The target was a winged helix-turn-helix DNA-binding protein from Halobacteria, possibly one domain of a longer chain. The starting binder, an antibody Fv, was modelled against the helix bearing the target's exposed arginines and tyrosine, along with neighbouring loops. All structures and binding effects described here came from computation, not measurement.

Target sequence: MRESLRTTLEELPPSAKLVYKTLEYEGSLTQGQIASQSLLPSRTVRYALSTLQDEGVVDEELYIQDARKRLYSLSTDEEPGQFETTASA

Starting Fv: VH: EVHLLESGGNLVQPGGSLRLSCAASGFTLDNDYMSWVRQAPGKGLEWVSGVFVAFDNTDYADAVKGRFTITRDNSKNTLYLQMNSLRAEDTAIYYCAKHSDSPDDPLSVSWGQGTLVTVSS VL: DIQMTQSPSSLSASVGDRVTITCQASQDINDYVAWYQQKPGKAPELRIYDADNLATGVPSRFSGSGSGTDFTFTISSLQPEDIATYYCQQDNRPPLTFGPGTKVDIK

A model of the two together, with the target as the first chain:
Amino acid sequence: MRESLRTTLEELPPSAKLVYKTLEYEGSLTQGQIASQSLLPSRTVRYALSTLQDEGVVDEELYIQDARKRLYSLSTDEEPGQFETTASA
Amino acid sequence: EVHLLESGGNLVQPGGSLRLSCAASGFTLDNDYMSWVRQAPGKGLEWVSGVFVAFDNTDYADAVKGRFTITRDNSKNTLYLQMNSLRAEDTAIYYCAKHSDSPDDPLSVSWGQGTLVTVSS
Amino acid sequence: DIQMTQSPSSLSASVGDRVTITCQASQDINDYVAWYQQKPGKAPELRIYDADNLATGVPSRFSGSGSGTDFTFTISSLQPEDIATYYCQQDNRPPLTFGPGTKVDIK
């Protein structure tokens, strides 16, 4: 974990930290799967994902099995300057 | 029966402060998303702020960020909106709303009756 | 912030008419839109959530549809008690922005 990412994560609200850790362990998940795994309410997960997306830590893509849903994963982009995320295990 | 009762609305001068209360009964204020929504006279609805009472940070509309603060007192089962540096455009009826939300249940939203805040010289 | 627009701003229709109101989001909000009915002097009441789900106790003449950025609220047969202003609200991410409202009257 890069030091800039660690600083970003330390300043996140507890729900966003839990969502981040859930994705780190599970890889790519839908919002519903995150709620099930983290035991957080669906609204809490949705808003936590928004926070993580704003920080550039989480990416979103269409869920192939149901296009009404989105698939979320930790960003894998190599940070050229300040910031790097770990790939999901 | 879920019931929300807002109070604390008053006439206040620009730059002044006011604290609104939303007293909850029929449920414990512990897991719900609670929000404040306002409506200026003759205008539409405007979302002001919200909080997931258990663990989350508060969220605020840009127009009130830095001036308004949601707090709560669990011993009184009450949500508060502290409003500082009030402006004429903050004049509105302020509603408290409770959003029931779980993975398996339909969404329901309960509203209080509103409390009027008037900011004028 | 996500901006919400509504059309029309007002309408008049006869009892029994089909009424349609549209709402657009400035960016993709999936299906996280709610529709509220507000009568004069009253708090808003939820009619539709997540674009197409009828809230508990709401008459079946109310329905919603859409996903992404374009959403529709329909009253299949307008009744006198449906006179109100209707608002859409995005519930995808804070700030939870409302549309400007659509006033519905009876001719």

Residues are numbered sequentially along each chain. H: and L: mark the binder's heavy and light chains, and unprefixed residues belong to the target. Each mutant was built on and compared with the template, the best design at that point.

## Mutant 1

With glutamate in place of L:Asn92 and aspartate in place of L:Leu96, both in CDR-L3, predicted binding fell sharply. L:Asn92 had grazed Arg46, Tyr47 and Ser50, while L:Leu96 had packed against Tyr47. The mutant could not be placed reliably, so its contacts were unknown. Replacing a hydrophobic partner of Tyr47 with a charge may have been costly.

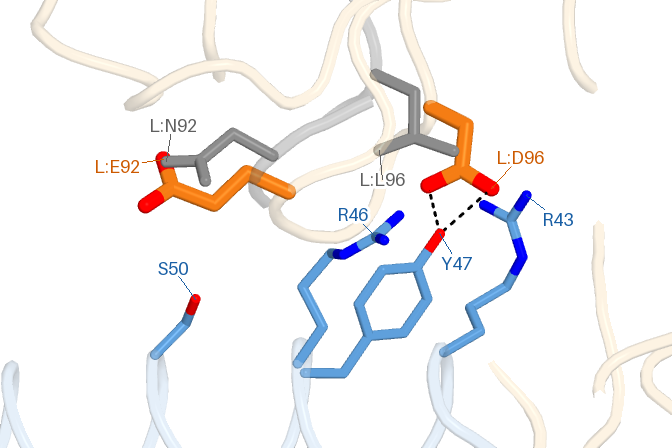
Glutamate at L:92 and aspartate at L:96 near Arg43, Arg46, Tyr47 and Ser50, with old side chains gray, new ones orange and target residues blue. Only one of the repeated predictions is pictured each time, with dashes for its possible hydrogen bonds; a bond that most other predictions lack is treated as absent in the text.

## Mutant 2

Glutamate in place of L:Asp52, leucine in place of L:Asn92, serine in place of L:Arg93 and methionine in place of L:Leu96 gave a predicted looser partner. L:Glu52 in CDR-L2 gained a salt bridge to Arg68, and L:Leu92 remained peripheral. However, the bridge from L:93 to Asp54 and the packing of L:96 on Tyr47 disappeared, plausibly outweighing that gain.

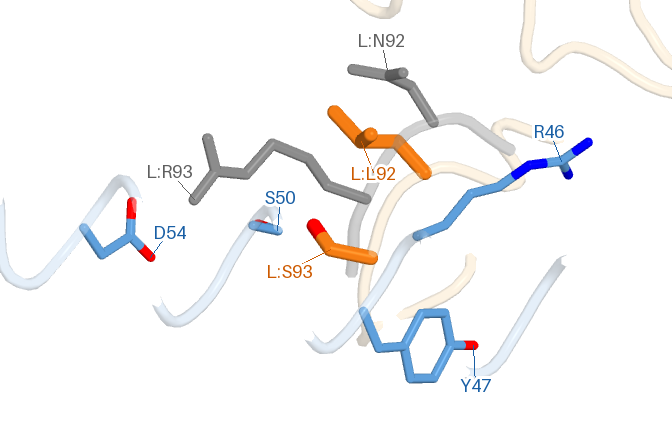
Serine at L:93 and leucine at L:92, with Arg46, Tyr47, Ser50 and Asp54.

## Mutant 3

Aspartate in place of L:Asn92, with glycine in place of L:Pro94, was unfavorable for predicted binding. Position L:92 still only brushed the helix, while glycine gave up the proline's packing on Tyr47 and may have loosened the loop. H:Asp101 also lost its salt bridge to Arg43.

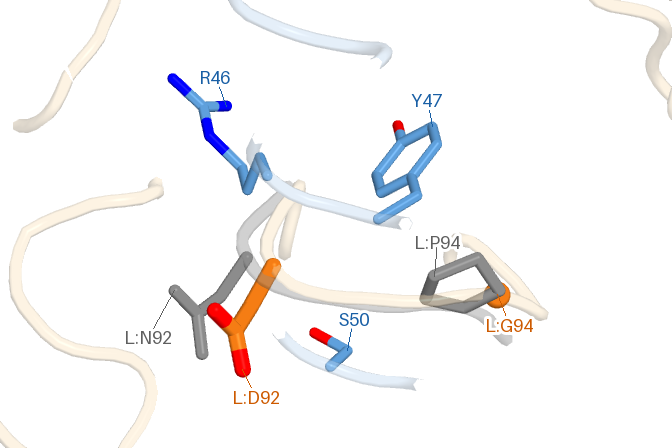
Aspartate at L:92 and glycine at L:94, with Arg46, Tyr47 and Ser50.

## Mutant 4

The mutant with arginine in place of L:Asn30 was expected to bind about as strongly as the template. This CDR-L1 asparagine had hydrogen-bonded to the Arg68 backbone. The arginine instead lay near the like charge of Arg46, with no evident penalty, and was not retained.

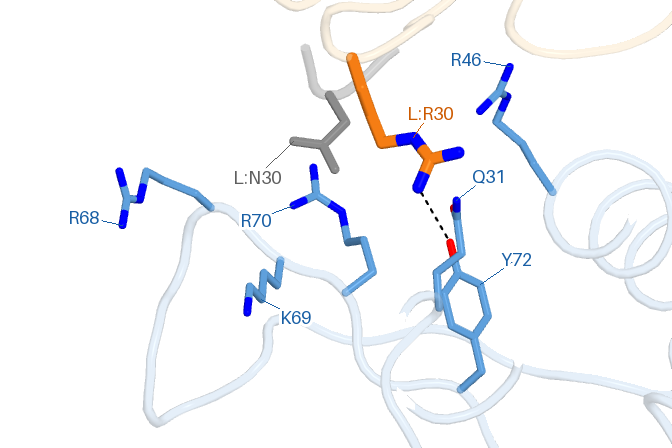
Arginine at L:30, with Gln31, Arg46, Arg68, Lys69, Arg70 and Tyr72.

## Mutant 5

For tyrosine in place of L:Asp52, the computed outcome was a wash. The aspartate had only skimmed Arg68, and the tyrosine found no lasting contact, suggesting that this position contributed little. H:Asp101 lost its bridge to Arg43 without apparent cost.

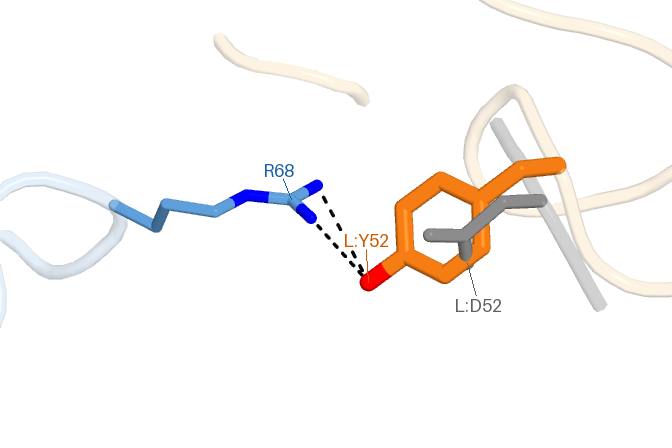
Tyrosine at L:52, with Arg68.

## Mutant 6

Aspartate in place of H:Phe52, in CDR-H2, produced tighter predicted binding. The phenylalanine had scarcely reached Thr44, whereas the aspartate packed against it and formed a hydrogen bond. A small acceptor probably suited the threonine hydroxyl better than an aromatic ring did. Although the H:Asp101 bridge to Arg43 was again lost, this mutant became the template.

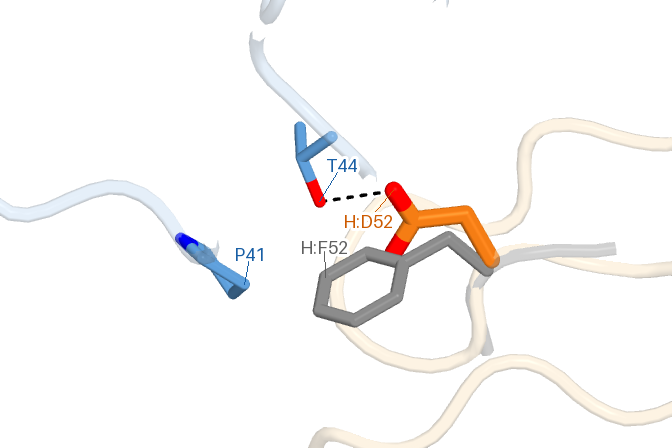
Aspartate at H:52, with Pro41 and Thr44.

## Mutant 7

After lysine was put in place of H:Asn57, modelled binding moved downward. In the new template this CDR-H2 asparagine had hydrogen-bonded to Ser15. Lysine, which cannot accept a hydrogen bond through its charged side chain, made no stable contact. Neighbouring H:Phe55 also left Ser15 and Leu40, and new contacts by H:Asp52 and H:Ala54 apparently did not compensate.

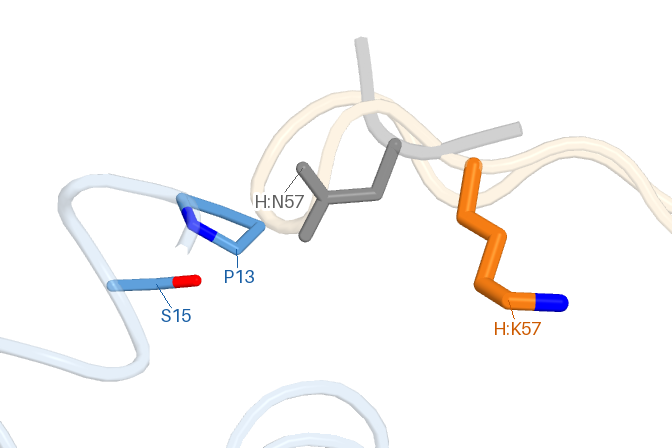
Lysine at H:57, with Pro13 and Ser15.

## Mutant 8

Asparagine in place of H:Tyr33 and serine in place of H:Asp101 made the Fv a much looser partner in the model. The CDR-H1 tyrosine had packed against Arg43 and Tyr47, which the smaller asparagine hardly reached. In CDR-H3, the serine traded a hydrogen bond to the Arg43 backbone for contacts with Pro41 and Ser42. Lost aromatic packing was a plausible cause, though neither change was tested alone.

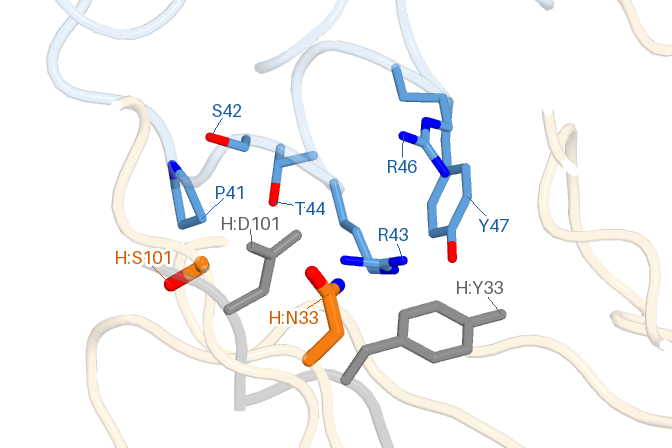
Serine at H:101 and asparagine at H:33, with Pro41, Ser42, Arg43, Thr44, Arg46 and Tyr47.

## Mutant 9

Arginine in place of L:Asn30, now combined with the template's H:Asp52, was neutral for predicted binding. The asparagine had hydrogen-bonded to Arg70, whereas the arginine packed on Gln53 and formed a salt bridge with Asp54. L:Asp28 lost its bridge to Arg70, so gains and losses may have cancelled.

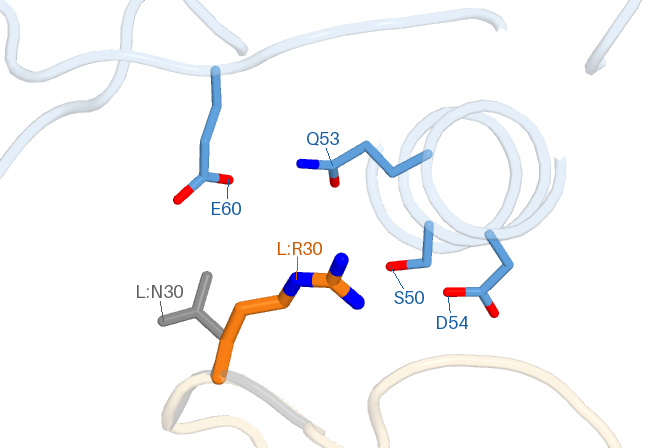
Arginine at L:30 with Ser50, Gln53, Asp54 and Glu60, the old binder laid onto the new pose.

## Mutant 10

A mutant with tyrosine in place of H:Phe55, valines in place of L:Asn30 and L:Asp31, and aspartate in place of L:Tyr32 was predicted to bind much like the template. H:Tyr55 extended the ring's packing to Pro14. The valines rested on Arg70 and Arg68 but forfeited a hydrogen bond and a salt bridge, respectively. L:Asp32 exchanged a hydrogen bond to Gln31 for a bridge to Arg46. None of these changes was kept.

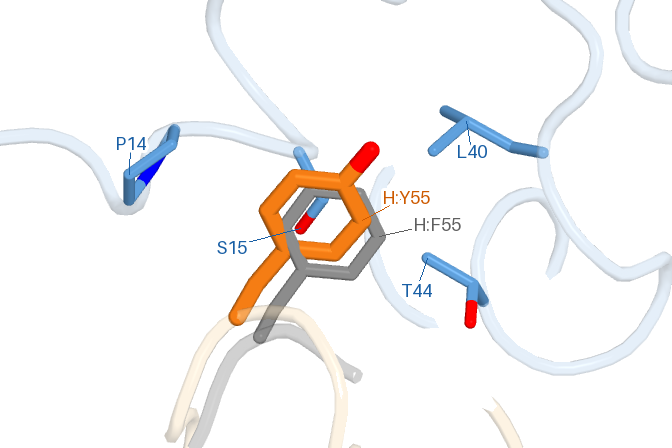
Tyrosine at H:55, with Pro14, Ser15, Leu40 and Thr44.

## Mutant 11

With tyrosine in place of H:Pro103, the computed result was again a wash. The CDR-H3 proline had lightly touched Ser42. The larger ring reached Ala35 and Ser36, and H:Asp101 regained its bridge to Arg43, yet these added contacts brought no discernible benefit.

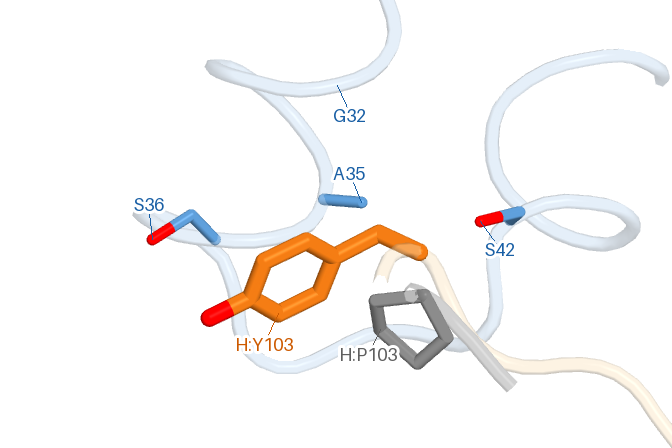
Tyrosine at H:103, with Gly32, Ala35, Ser36 and Ser42.

## Mutant 12

Threonine in place of L:Pro94 and glycine in place of L:Leu96 produced weaker predicted binding. Threonine preserved the packing on Tyr47, but glycine had no side chain to offer it, which pointed tentatively to L:96. The hydrogen bonds from H:Asn57 to Ser15 and from H:Asp101 to Arg43 were lost as well.

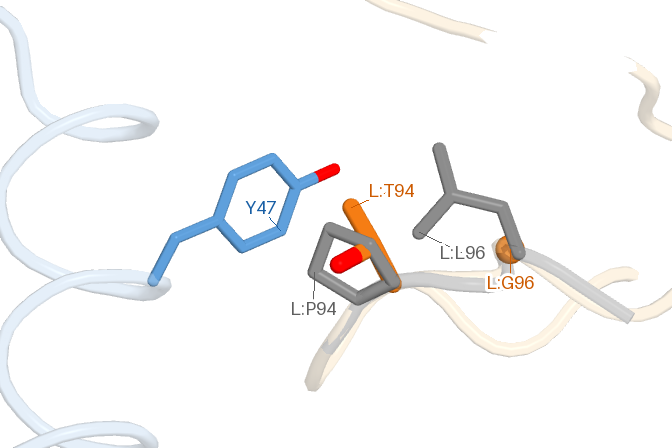
Threonine at L:94 and glycine at L:96, with Tyr47.

## Mutant 13

With glutamate in place of L:Asp91 and threonine in place of L:Arg93, modelled binding moved neither up nor down. The aspartate had bridged Arg43 and Arg46 and hydrogen-bonded to Tyr47. Glutamate kept the Arg43 bridge and the backbone hydrogen bond to Arg46, so retaining the charge may have sufficed. Threonine gave up the Asp54 bridge but hydrogen-bonded to Ser50.

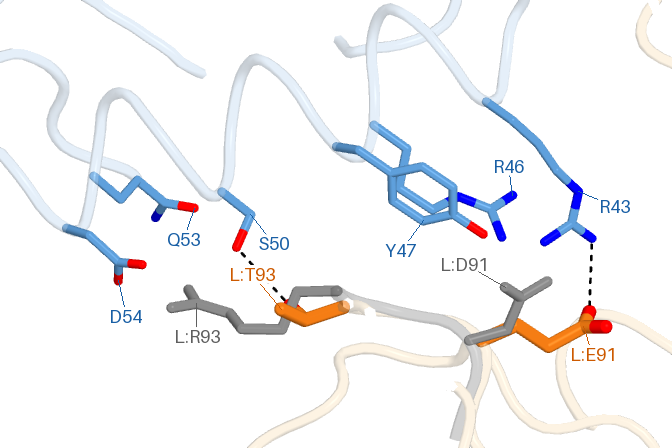
Glutamate at L:91 and threonine at L:93, with Arg43, Arg46, Tyr47, Ser50, Gln53 and Asp54.

## Mutant 14

Glutamate in place of H:Asn57, tryptophan in place of H:His99, arginine in place of L:Asn30 and histidine in place of L:Asn92 gave a predicted tighter partner. H:Glu57 hydrogen-bonded to both the side chain and backbone of Ser15, and H:Trp99 packed on Arg43 as the histidine had. L:Arg30 moved from Arg70 to Gln53. L:His92 turned a marginal position into one that packed on and hydrogen-bonded to Ser50 and Asp54.

Because L:Arg30 alone had been neutral, the new bonds at H:57 and L:92 were likelier contributors, although neither was isolated. All four changes entered the template.

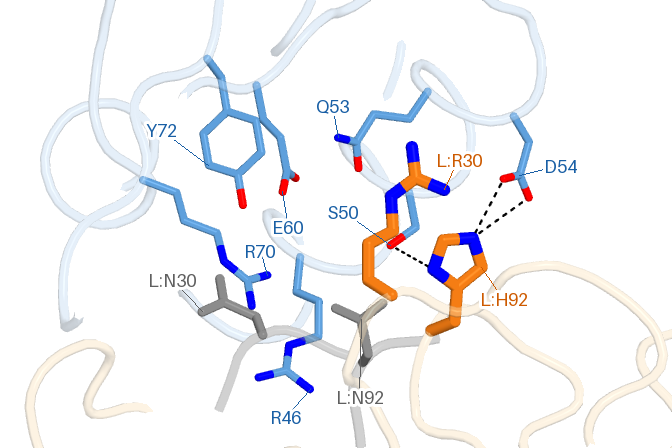
Histidine at L:92 and arginine at L:30, with Arg46, Ser50, Gln53, Asp54, Glu60, Arg70 and Tyr72.

## Mutant 15

Proline in place of L:Asp91, with glycine in place of L:Pro94, was strongly unfavorable for predicted binding, and no reliable complex emerged. The changes removed the carboxylate facing Arg43 and Arg46 and a ring that had packed on Tyr47. They may also have distorted the CDR-L3 backbone.

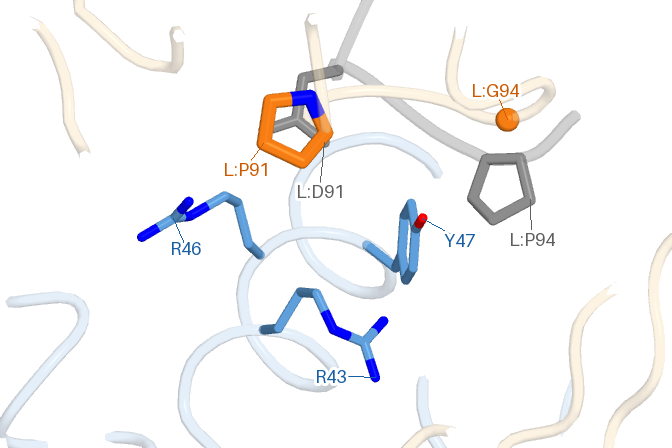
Proline at L:91 and glycine at L:94, with Arg43, Arg46 and Tyr47.

## Mutant 16

The mutant with glutamate in place of H:Asp32 and threonine in place of H:Ser108 was expected to bind more strongly than the template. Neither position, in CDR-H1 and CDR-H3 respectively, touched the target consistently before or after, so contacts did not explain the gain. Both changes were carried forward.

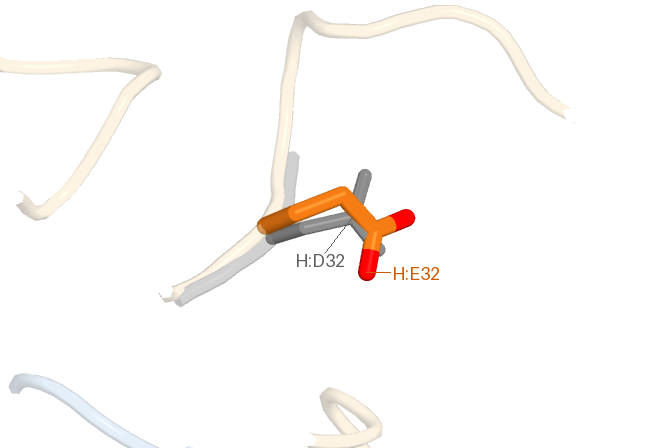
Glutamate at H:32, with no target residue close enough to be drawn.

## Mutant 17

For leucine in place of H:Asp52, asparagines in place of H:Glu57 and L:Arg30, and aspartate in place of L:His92, the computed outcome was a large loss. Leucine packed on Thr44 and Tyr47 but could not keep the hydrogen bond to Thr44, and H:Asn57 left Ser15 for Pro13. L:Asn30 lacked the bonds that arginine had by then formed with Gln53 and Glu60. L:Asp92 lost those to Ser50 and Asp54, perhaps repelled by the latter. The combined removal of polar contacts probably accounted for the drop.

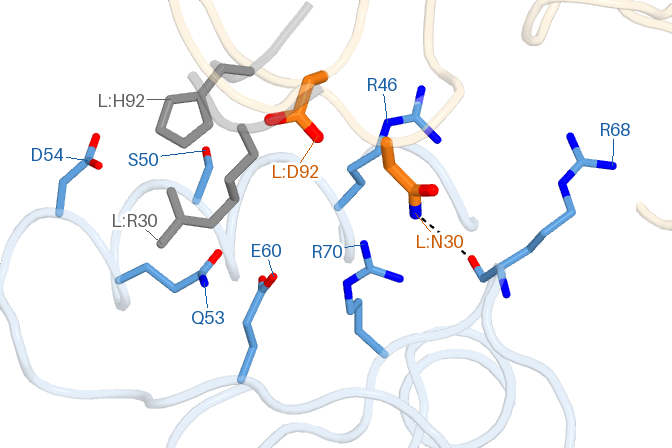
Aspartate at L:92 and asparagine at L:30, with Arg46, Ser50, Gln53, Asp54, Glu60, Arg68 and Arg70.

## Mutant 18

Serine in place of L:Asp91 produced far weaker predicted binding. It hydrogen-bonded to Arg46 but lost the salt bridges to Arg43 and Arg46 and the bond to Tyr47. H:Asp101 bridged to Arg43 while leaving Pro41 and Ser42. Since glutamate had been tolerated at L:91, this single change suggested that the position needed a negative charge.

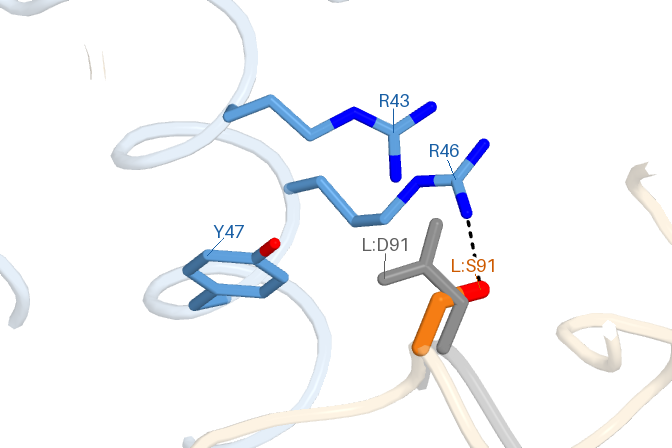
Serine at L:91, with Arg43, Arg46 and Tyr47.

## Final design and target preferences

Mutant 16 was the best design, with a confidently modelled interface and predicted binding far better than that of the starting Fv. It carried H:Glu32, H:Asp52, H:Glu57, H:Trp99, H:Thr108, L:Arg30 and L:His92.

Final Fv: VH: EVHLLESGGNLVQPGGSLRLSCAASGFTLDNEYMSWVRQAPGKGLEWVSGVDVAFDETDYADAVKGRFTITRDNSKNTLYLQMNSLRAEDTAIYYCAKWSDSPDDPLTVSWGQGTLVTVSS VL: DIQMTQSPSSLSASVGDRVTITCQASQDIRDYVAWYQQKPGKAPELRIYDADNLATGVPSRFSGSGSGTDFTFTISSLQPEDIATYYCQQDHRPPLTFGPGTKVDIK

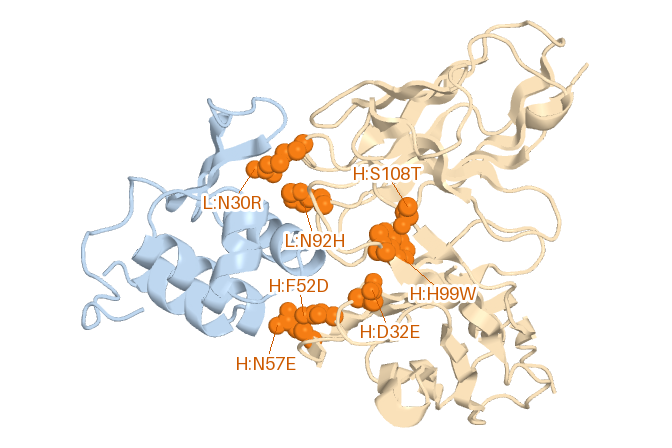
The final complex, with the target pale blue, the binder pale orange and side chains that differ from the start as orange spheres.

The predictions favored an acidic side chain at L:91, facing Arg43 and Arg46, and a small hydrogen-bond acceptor at H:52 for Thr44. Evidence from combined changes also favored aromatic or hydrophobic packing around Tyr47 from H:Tyr33, L:Pro94 and L:Leu96, with a ring at H:99 against Arg43. At the edges, they favored an acceptor such as glutamate at H:57 for Ser15 and histidine at L:92 for Ser50 and Asp54. Positions L:30, L:52 and H:103 tolerated the single changes tried.

The models argued against removing the charge at L:91 or placing lysine at H:57. Less directly, they disfavored stripping side chains from around Tyr47 and putting an acid at L:92, near Asp54.